The target is 2-amino-4-hydroxy-6-hydroxymethyldihydropteridine pyrophosphokinase, a bacterial enzyme of folate biosynthesis. The site is a mostly helical surface where nonpolar side chains and a glycine lie among lysines and other polar residues.

Target sequence: MNTVIIGVGSNIDAERNVSVAKRMLGEKLRVLGESKFVRTKPIGSREQQDFLNGSLLIETRLGCKQLKTLLKGVEVSLGRGVGEDRYGPRKMDLDILVWNGEIVDPDVYERGFLRRSVIELCPELEKTLKEGRGAV

Starting minibinder, 67 residues: NEEEEEEEREEEEEAIANSILEEFFSISPSEKDRIIREIEELQKEYPDGSPEFQEELENMLLIFRLQ

Predicted complex (target, then binder):
Amino acid sequence: MNTVIIGVGSNIDAERNVSVAKRMLGEKLRVLGESKFVRTKPIGSREQQDFLNGSLLIETRLGCKQLKTLLKGVEVSLGRGVGEDRYGPRKMDLDILVWNGEIVDPDVYERGFLRRSVIELCPELEKTLKEGRGAV
Amino acid sequence: NEEEEEEEREEEEEAIANSILEEFFSISPSEKDRIIREIEELQKEYPDGSPEFQEELENMLLIFRLQ
């Protein structure tokens, strides 16, 4: 049994797409909790709406690779575009941030909204994230 | 040429995988066995598919079997 924190982000019809993604994930995974969802500015300064970002704490028997495949399925179902810019608009972005208490996405150290949502769901990681920001 | 053929093959594999992933969230529980057999048949049909394609097919089987 694995405990995972998944980052959830959208800036196209974001409230609807986040709601649909939560429902789809809840049908396939056990959702133990969710962070507050907040608006953040898009990277790349394109003419696009702010992102709605938050995180889910989930439990699953799936291994990391299988979970990534499931998350890709949610993104594809919501219309992840082919050939989109890395920083272009996204109907749904799903990323594995923490795996069994270990931070596996370095963006958690670098982006405040990710760090805060991870700490909200897993307070014991606050010390690790504070020390990681102070390290060279 | 070989580069064009490889690119076309990889595009076909990606389209197949995405189609199955879309079905995962739209099928009823009673269709699970059909999708599992479809994926198993694809494994036989594409034994030399890219490593990414083969891994994705196997991951899908594991996901469907756990549901």

All structures and binding outcomes described here are computed predictions, and none comes from an assay.

The binder meets the site with two helices. Its helix 1 lies against the target's M24 and K28 and the stretch from T69 to V76. Its helix 3 covers the target's L62, Q66, T69 and L70 and forms salt bridges with K65 and K72. Each trial makes one or more swaps in the parent sequence, meaning the best binder so far.

The first trial is E22->I in helix 1, where the glutamate rests against the target's V76. What happens to predicted binding is that it goes up, and this variant becomes the parent sequence. Isoleucine touches the same valine, and a branched hydrocarbon probably suits that nonpolar neighbor better than a carboxylate, which prefers to stay in water.

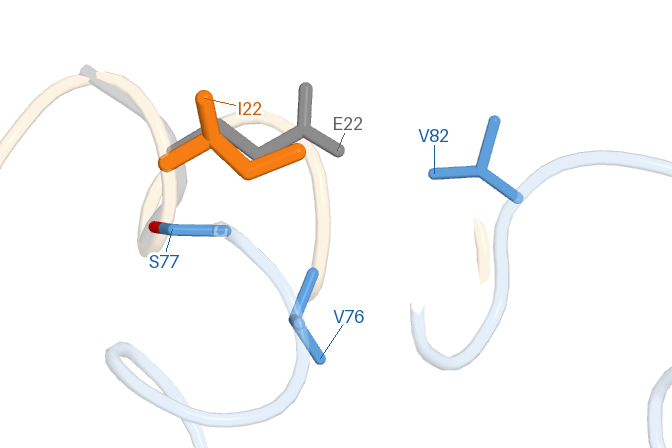
E22->I is shown with the old side chain in gray, the new one in orange, and the target's V76, S77 and V82 in blue. Each close-up shows one of several predicted models, with close polar atoms joined by dashes; the discussion ignores those that don't recur across predictions.

The next trial combines L21->H, F24->E and Q67->E. L21 lies against the target's K72 and G73, and F24 against its K28 and L70, with a backbone hydrogen bond to K28. Q67, at the binder's tail, hydrogen-bonds to that lysine's backbone. Once assessed, the variant is predicted to underperform the parent sequence by a wide margin. It cannot be placed reliably on the target, plausibly because two nonpolar interface residues have turned polar.

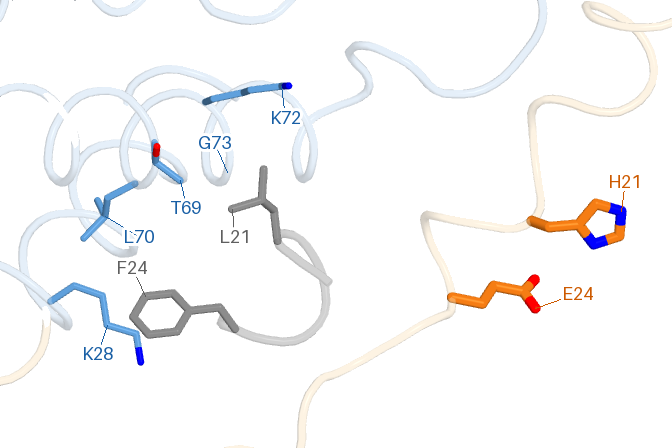
L21->H and F24->E are overlaid on the parent's pose, near the target's K28, L70, K72 and G73.

N59->L, I63->H, L66->D and Q67->Y change helix 3 and the tail. N59 hydrogen-bonds to the target's Q66 and T69, and I63 nestles among its L62, Q66, T69 and L70. L66 grazes the target's R61 and L62, while Q67 reaches its K28 backbone. The computed effect is strongly unfavorable for binding, and no dependable complex emerges. Leucine cannot make asparagine's side-chain hydrogen bonds, and histidine and aspartate replace hydrocarbon, so several causes are possible.

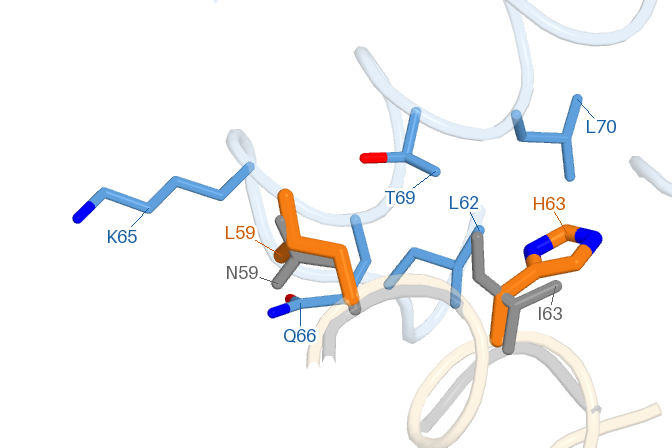
I63->H and N59->L are laid onto the parent's pose beside the target's L62, Q66, T69 and L70.

Another trial groups I22->L, F24->Q and L66->E. The old residues touch, respectively, the target's V76, its K28 and L70, and, lightly, its R61 and L62. In the prediction, this set likely disfavors complex formation, and heavily so. The new contacts are uncertain. The two polar replacements are more natural suspects than the conservative leucine, though none is tested alone.

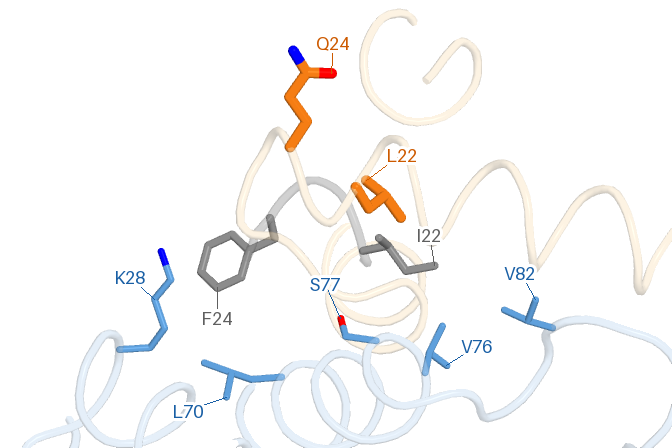
F24->Q and I22->L are superimposed on the parent's pose, with the target's K28, L70 and V76.

Now take F24->Y, F25->Y, E56->R and Q67->E. F24 and Q67 both engage the target's K28, F25 sits among its M24, K28, L70, G73 and V74, and E56 forms a salt bridge with its K72. Considered together, these swaps tend to worsen modelled binding, leaving no clear binding geometry. Arginine may repel the lysine, and the tyrosine hydroxyls may be costly to bury.

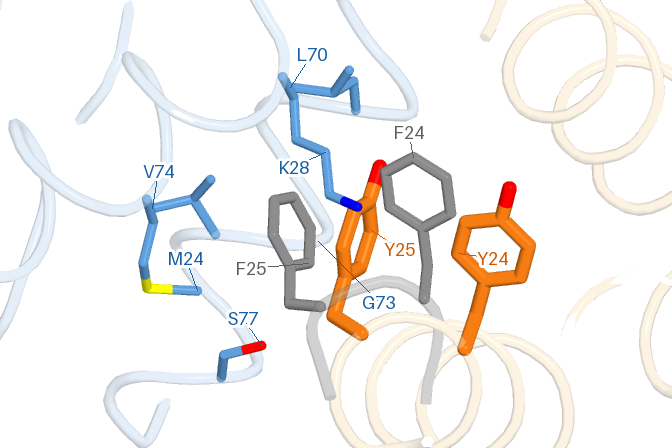
F25->Y and F24->Y are overlaid on the parent's pose among the target's M24, K28, L70, G73 and V74.

F25->V, by itself, replaces the ring that spans the target's M24, K28, L70, G73 and V74. Predicted binding stays about where it was, so the parent sequence is retained. Valine touches the target's M24 and G73 and makes a backbone hydrogen bond to its K28, while the binder's F24 stops leaning on that lysine. The new bond may offset some lost packing, but the contacts do not fully explain this tolerance.

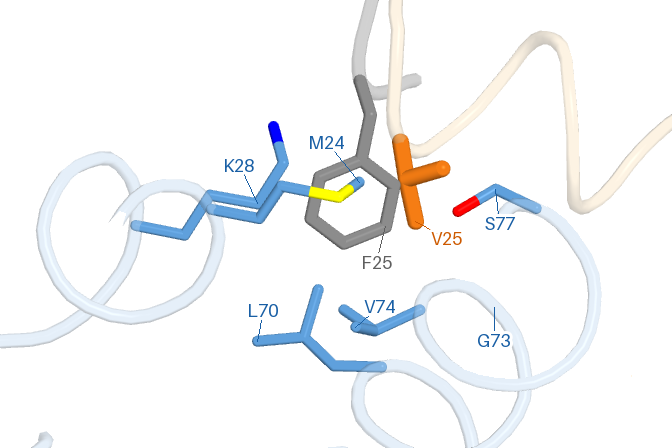
F25->V is shown with the target's M24, K28, L70, G73 and V74.

The following trial makes F24->I in helix 1, with M60->V and L62->E in helix 3. F24 contacts the target's K28 and L70, M60 skims its T69, and the binder's L62 rests on the target's Q66. On assessment, the variant is predicted to far outperform the parent sequence, and all three swaps are carried forward.

I24 keeps the backbone hydrogen bond without the ring's packing, while V60 and E62 touch what their predecessors did. Elsewhere, N59 stops packing against the target's Q66, and Q67 loses its hydrogen bond. These contacts do not account for the gain. Glutamate may suit the polar glutamine better than leucine does, but no single swap can be credited.

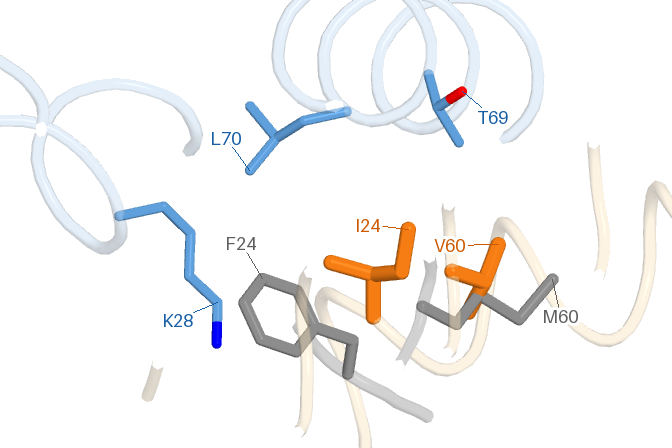
F24->I and M60->V appear beside the target's K28, T69 and L70.

Next come E11->F, I22->S and I63->T. E11 has no lasting target contact, I22 covers the target's V76, and I63 lies among its L62, Q66, T69 and L70. The expected effect is very unfavorable for binding, and the binder's placement becomes uncertain. A reasonable inference is that trading both isoleucines for small hydroxyl-bearing residues weakens hydrophobic packing on both contact helices.

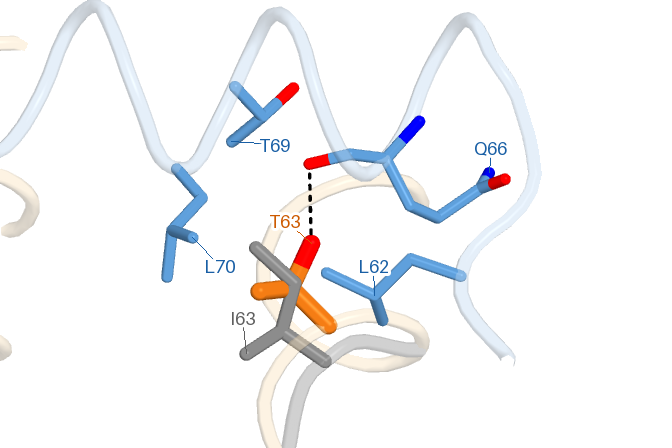
I63->T is shown among the target's L62, Q66, T69 and L70.

K32->R alters a helix 2 residue with no steady partner on the target. By the prediction, it likely leaves complex formation unaffected, and it is not kept. Arginine also stays off the target and preserves the charge, which probably explains why so little changes.

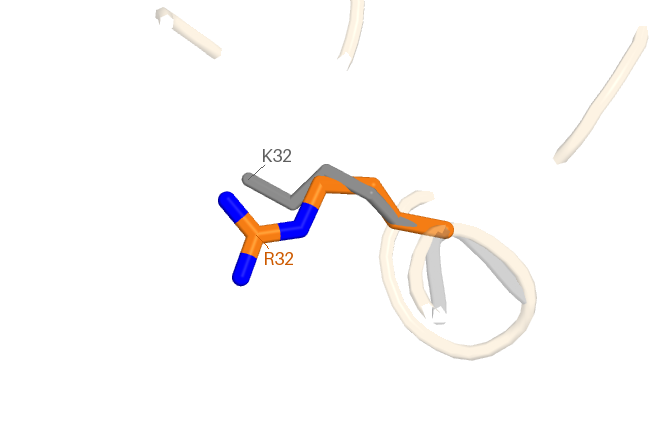
K32->R is shown with no target residue near enough to draw.

A further trial joins F25->Q, E55->Q, E62->G and Q67->E. F25 covers the patch around the target's G73, E55 pairs with its K65, E62 lies against its Q66, and Q67 brushes its K28. Consider the combined result: predicted binding tends to worsen sharply. No trustworthy arrangement is found. A polar amide on a nonpolar patch, a lost charge pair and a helix-loosening glycine could each contribute.

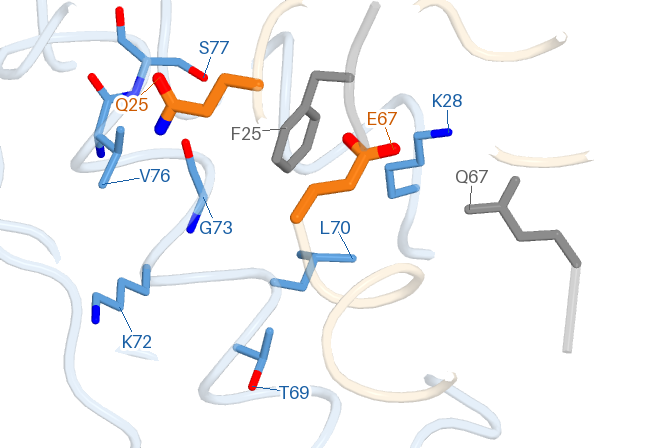
F25->Q and Q67->E are laid onto the parent's pose near the target's K28, L70 and G73.

L21->F, F25->L, E56->M and E62->N arrive together. L21 lies over the target's T69, K72 and G73, next to the patch under F25, while E56 pairs with the target's K72 and E62 touches its Q66. What happens to computed binding is that it goes down steeply.

F21 trades the target's T69 for its V76, which the binder's I22 no longer reaches. L25 keeps only the target's G73 and V74, M56 has no stable contact, and N62 still meets the target's Q66. The larger ring at position 21 may displace helix 1, although the reduced packing at 25 and the missing salt bridge could also matter.

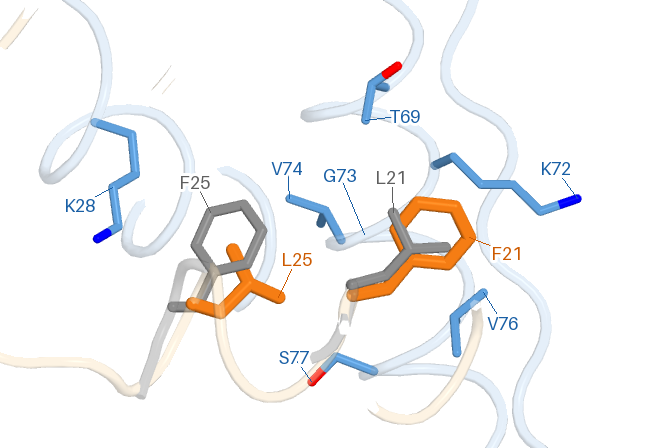
F25->L and L21->F appear with the target's T69, K72, G73, V74 and V76.

The next swaps are R9->Q in helix 1, S28->P and P47->R in loops, and E58->Q in helix 3. None of the old residues touches the target consistently. When assessed, this binder is predicted to outperform the parent sequence, and it takes its place. The new residues make no steady contacts either, so the interface offers no explanation. A change in loop stiffness or charge distribution is conceivable.

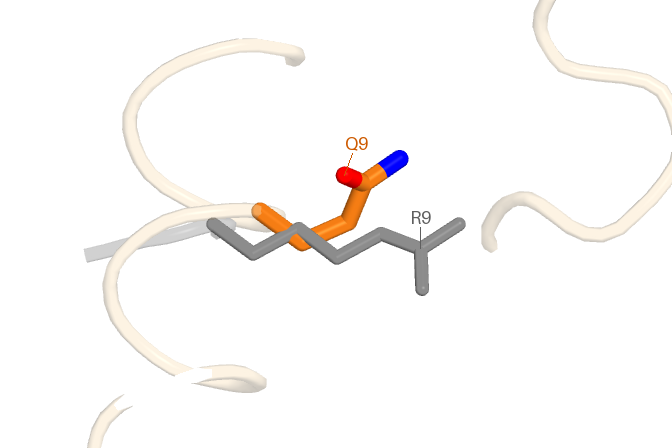
R9->Q is shown without target residues, as none lies close by.

F25->M puts a flexible, sulfur-containing chain where the ring meets the target's M24, K28, L70, G73 and V74. The modelled effect is unfavorable for binding. Methionine keeps these partners except K28, and the binder's L21 loses the target's T69. Since the smaller valine is tolerated, lost bulk is an inadequate explanation. Methionine may instead pay more to hold its flexible chain still.

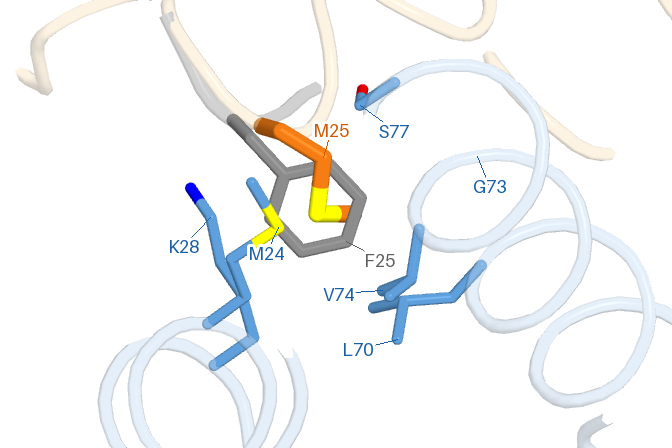
F25->M is shown against the target's M24, K28, L70, G73 and V74.

Another trial brings N18->D, I24->Q and I63->V. N18 touches the target's V76. I24 has its backbone hydrogen bond to the target's K28 and now also contacts its L70, while I63 occupies the surface between the target's L62 and L70. These swaps likely disfavor complex formation, with a large predicted loss and no well-defined fit. Added polarity on helix 1 and a shorter side chain on helix 3 may together erode the nonpolar contact.

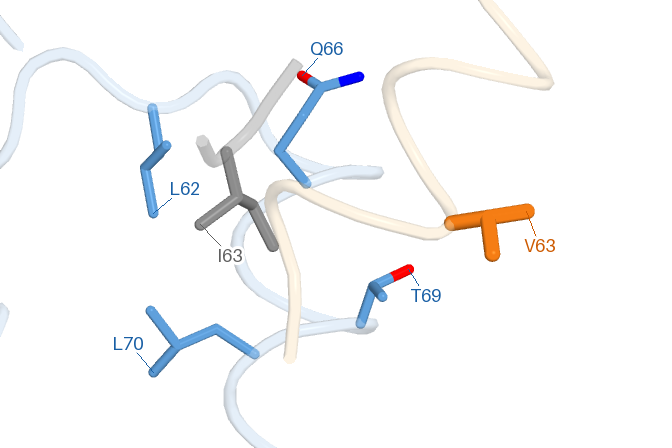
I63->V is superimposed on the parent's pose with the target's L62, Q66, T69 and L70.

Then come E14->M, N18->S, E55->R and E56->T. E14 has no regular partner, N18 rests on the target's V76, and E55 and E56 form salt bridges with its K65 and K72. Considered as a set, the swaps tend to leave predicted binding alone, and the parent sequence stands. M14 and R55 make no lasting contact, S18 only grazes the target's V76, and T56 grazes its T69. Both salt bridges are gone, which suggests they contribute little, as is common for charge pairs exposed to water, unless the other swaps compensate.

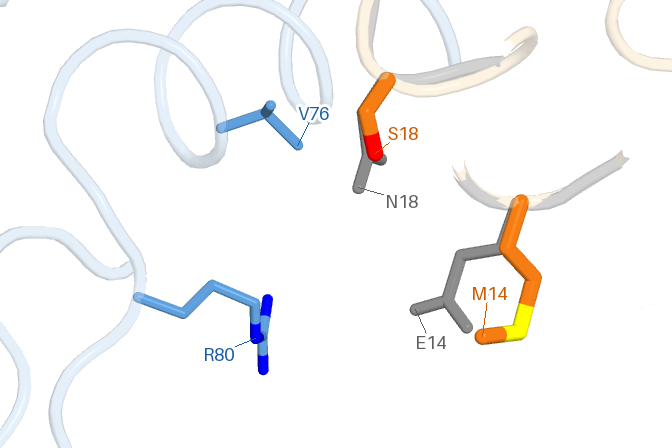
N18->S and E14->M appear near the target's V76 and R80.

L21->T changes only the leucine lying across the target's T69, K72 and G73. What happens to expected binding is that it goes down. Threonine makes just glancing contact with the target's T69, G73 and V76. Glycine has no side chain, so a partner must reach in to cover it, and threonine is probably too short and polar to do so well.

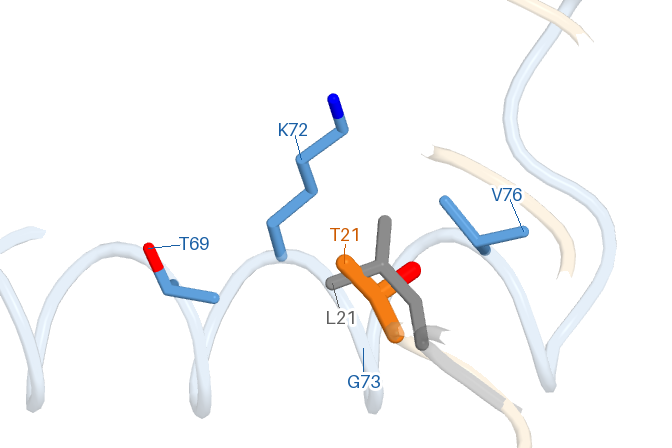
L21->T is shown with the target's T69, K72, G73 and V76.

F25->H, V60->T and L66->K make up the next trial. F25 covers the patch around the target's G73, and V60 skims its T69. L66 rests on the target's L62 and has a backbone hydrogen bond to its R61. As assessed computationally, the variant greatly underperforms the parent sequence, and its position on the target is unresolved. Every swap makes a nonpolar residue more polar, so weaker hydrophobic contact is a plausible cause.

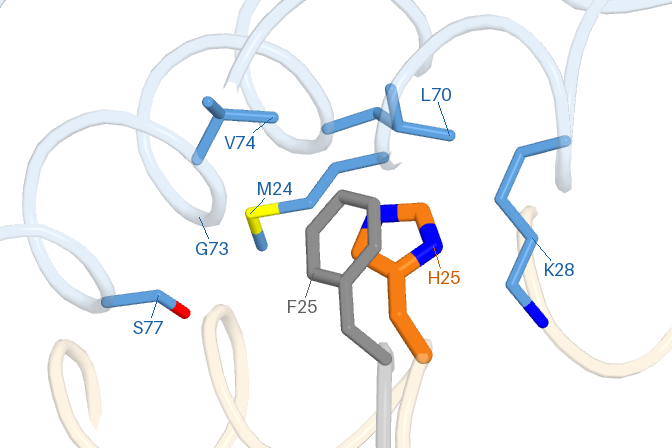
F25->H is overlaid on the parent's pose among the target's M24, K28, L70, G73 and V74.

E31->Q removes a charge from helix 2, at a position without sustained target contact. The predicted effect is neutral for binding, and the swap is not adopted. Glutamine finds no steady partner either, suggesting that this charge matters little to the interface.

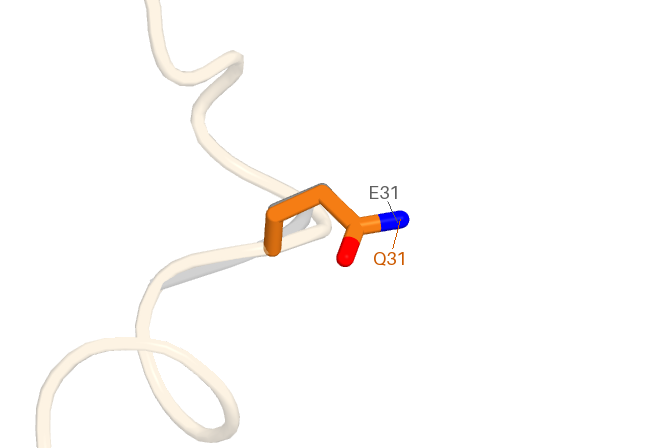
E31->Q is shown with no target residue in drawing range.

The best design overall carries E22->I, then F24->I, M60->V and L62->E, and then R9->Q, S28->P, P47->R and E58->Q. It is predicted to bind far better than the starting design, and its interface is modelled with confidence.

Final sequence: NEEEEEEEQEEEEEAIANSILIEIFSIPPSEKDRIIREIEELQKEYRDGSPEFQEELQNVLEIFRLQ

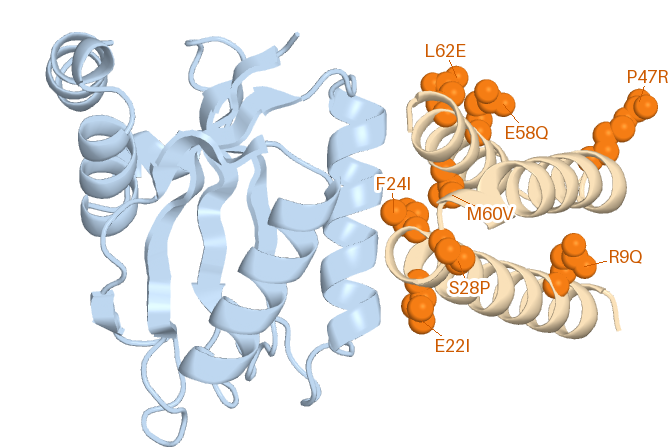
The whole final complex shows the target in pale blue and the binder in pale orange, with side chains that differ from the start as orange spheres.

Against this target, the predictions favor a nonpolar face on the binder's helix 1. Leucine does better than threonine at position 21, over the target's G73, and isoleucine better than glutamate at 22, which joins N18 on the target's V76. Isoleucine serves at 24, beside the target's K28 and L70, so no ring is required there. At 25, phenylalanine covers the patch formed by the target's M24, L70, G73 and V74. Valine does about as well, and methionine does worse.

On helix 3, the favored design pairs polar with polar: N59 hydrogen-bonds to the target's Q66 and T69, and E62 to its Q66. The nonpolar I63 and L66 cover the target's L62, with I63 also reaching its L70. The salt bridges from the binder's E55 and E56 appear more negotiable, and the conservative swaps on helix 2 make little difference.

What the predictions chiefly discourage is polar or charged side chains in place of the nonpolar ones at binder positions 21, 22, 24, 25, 63 and 66. Single swaps support this at 21 and 22, while at the other positions it is inferred from swaps made in groups.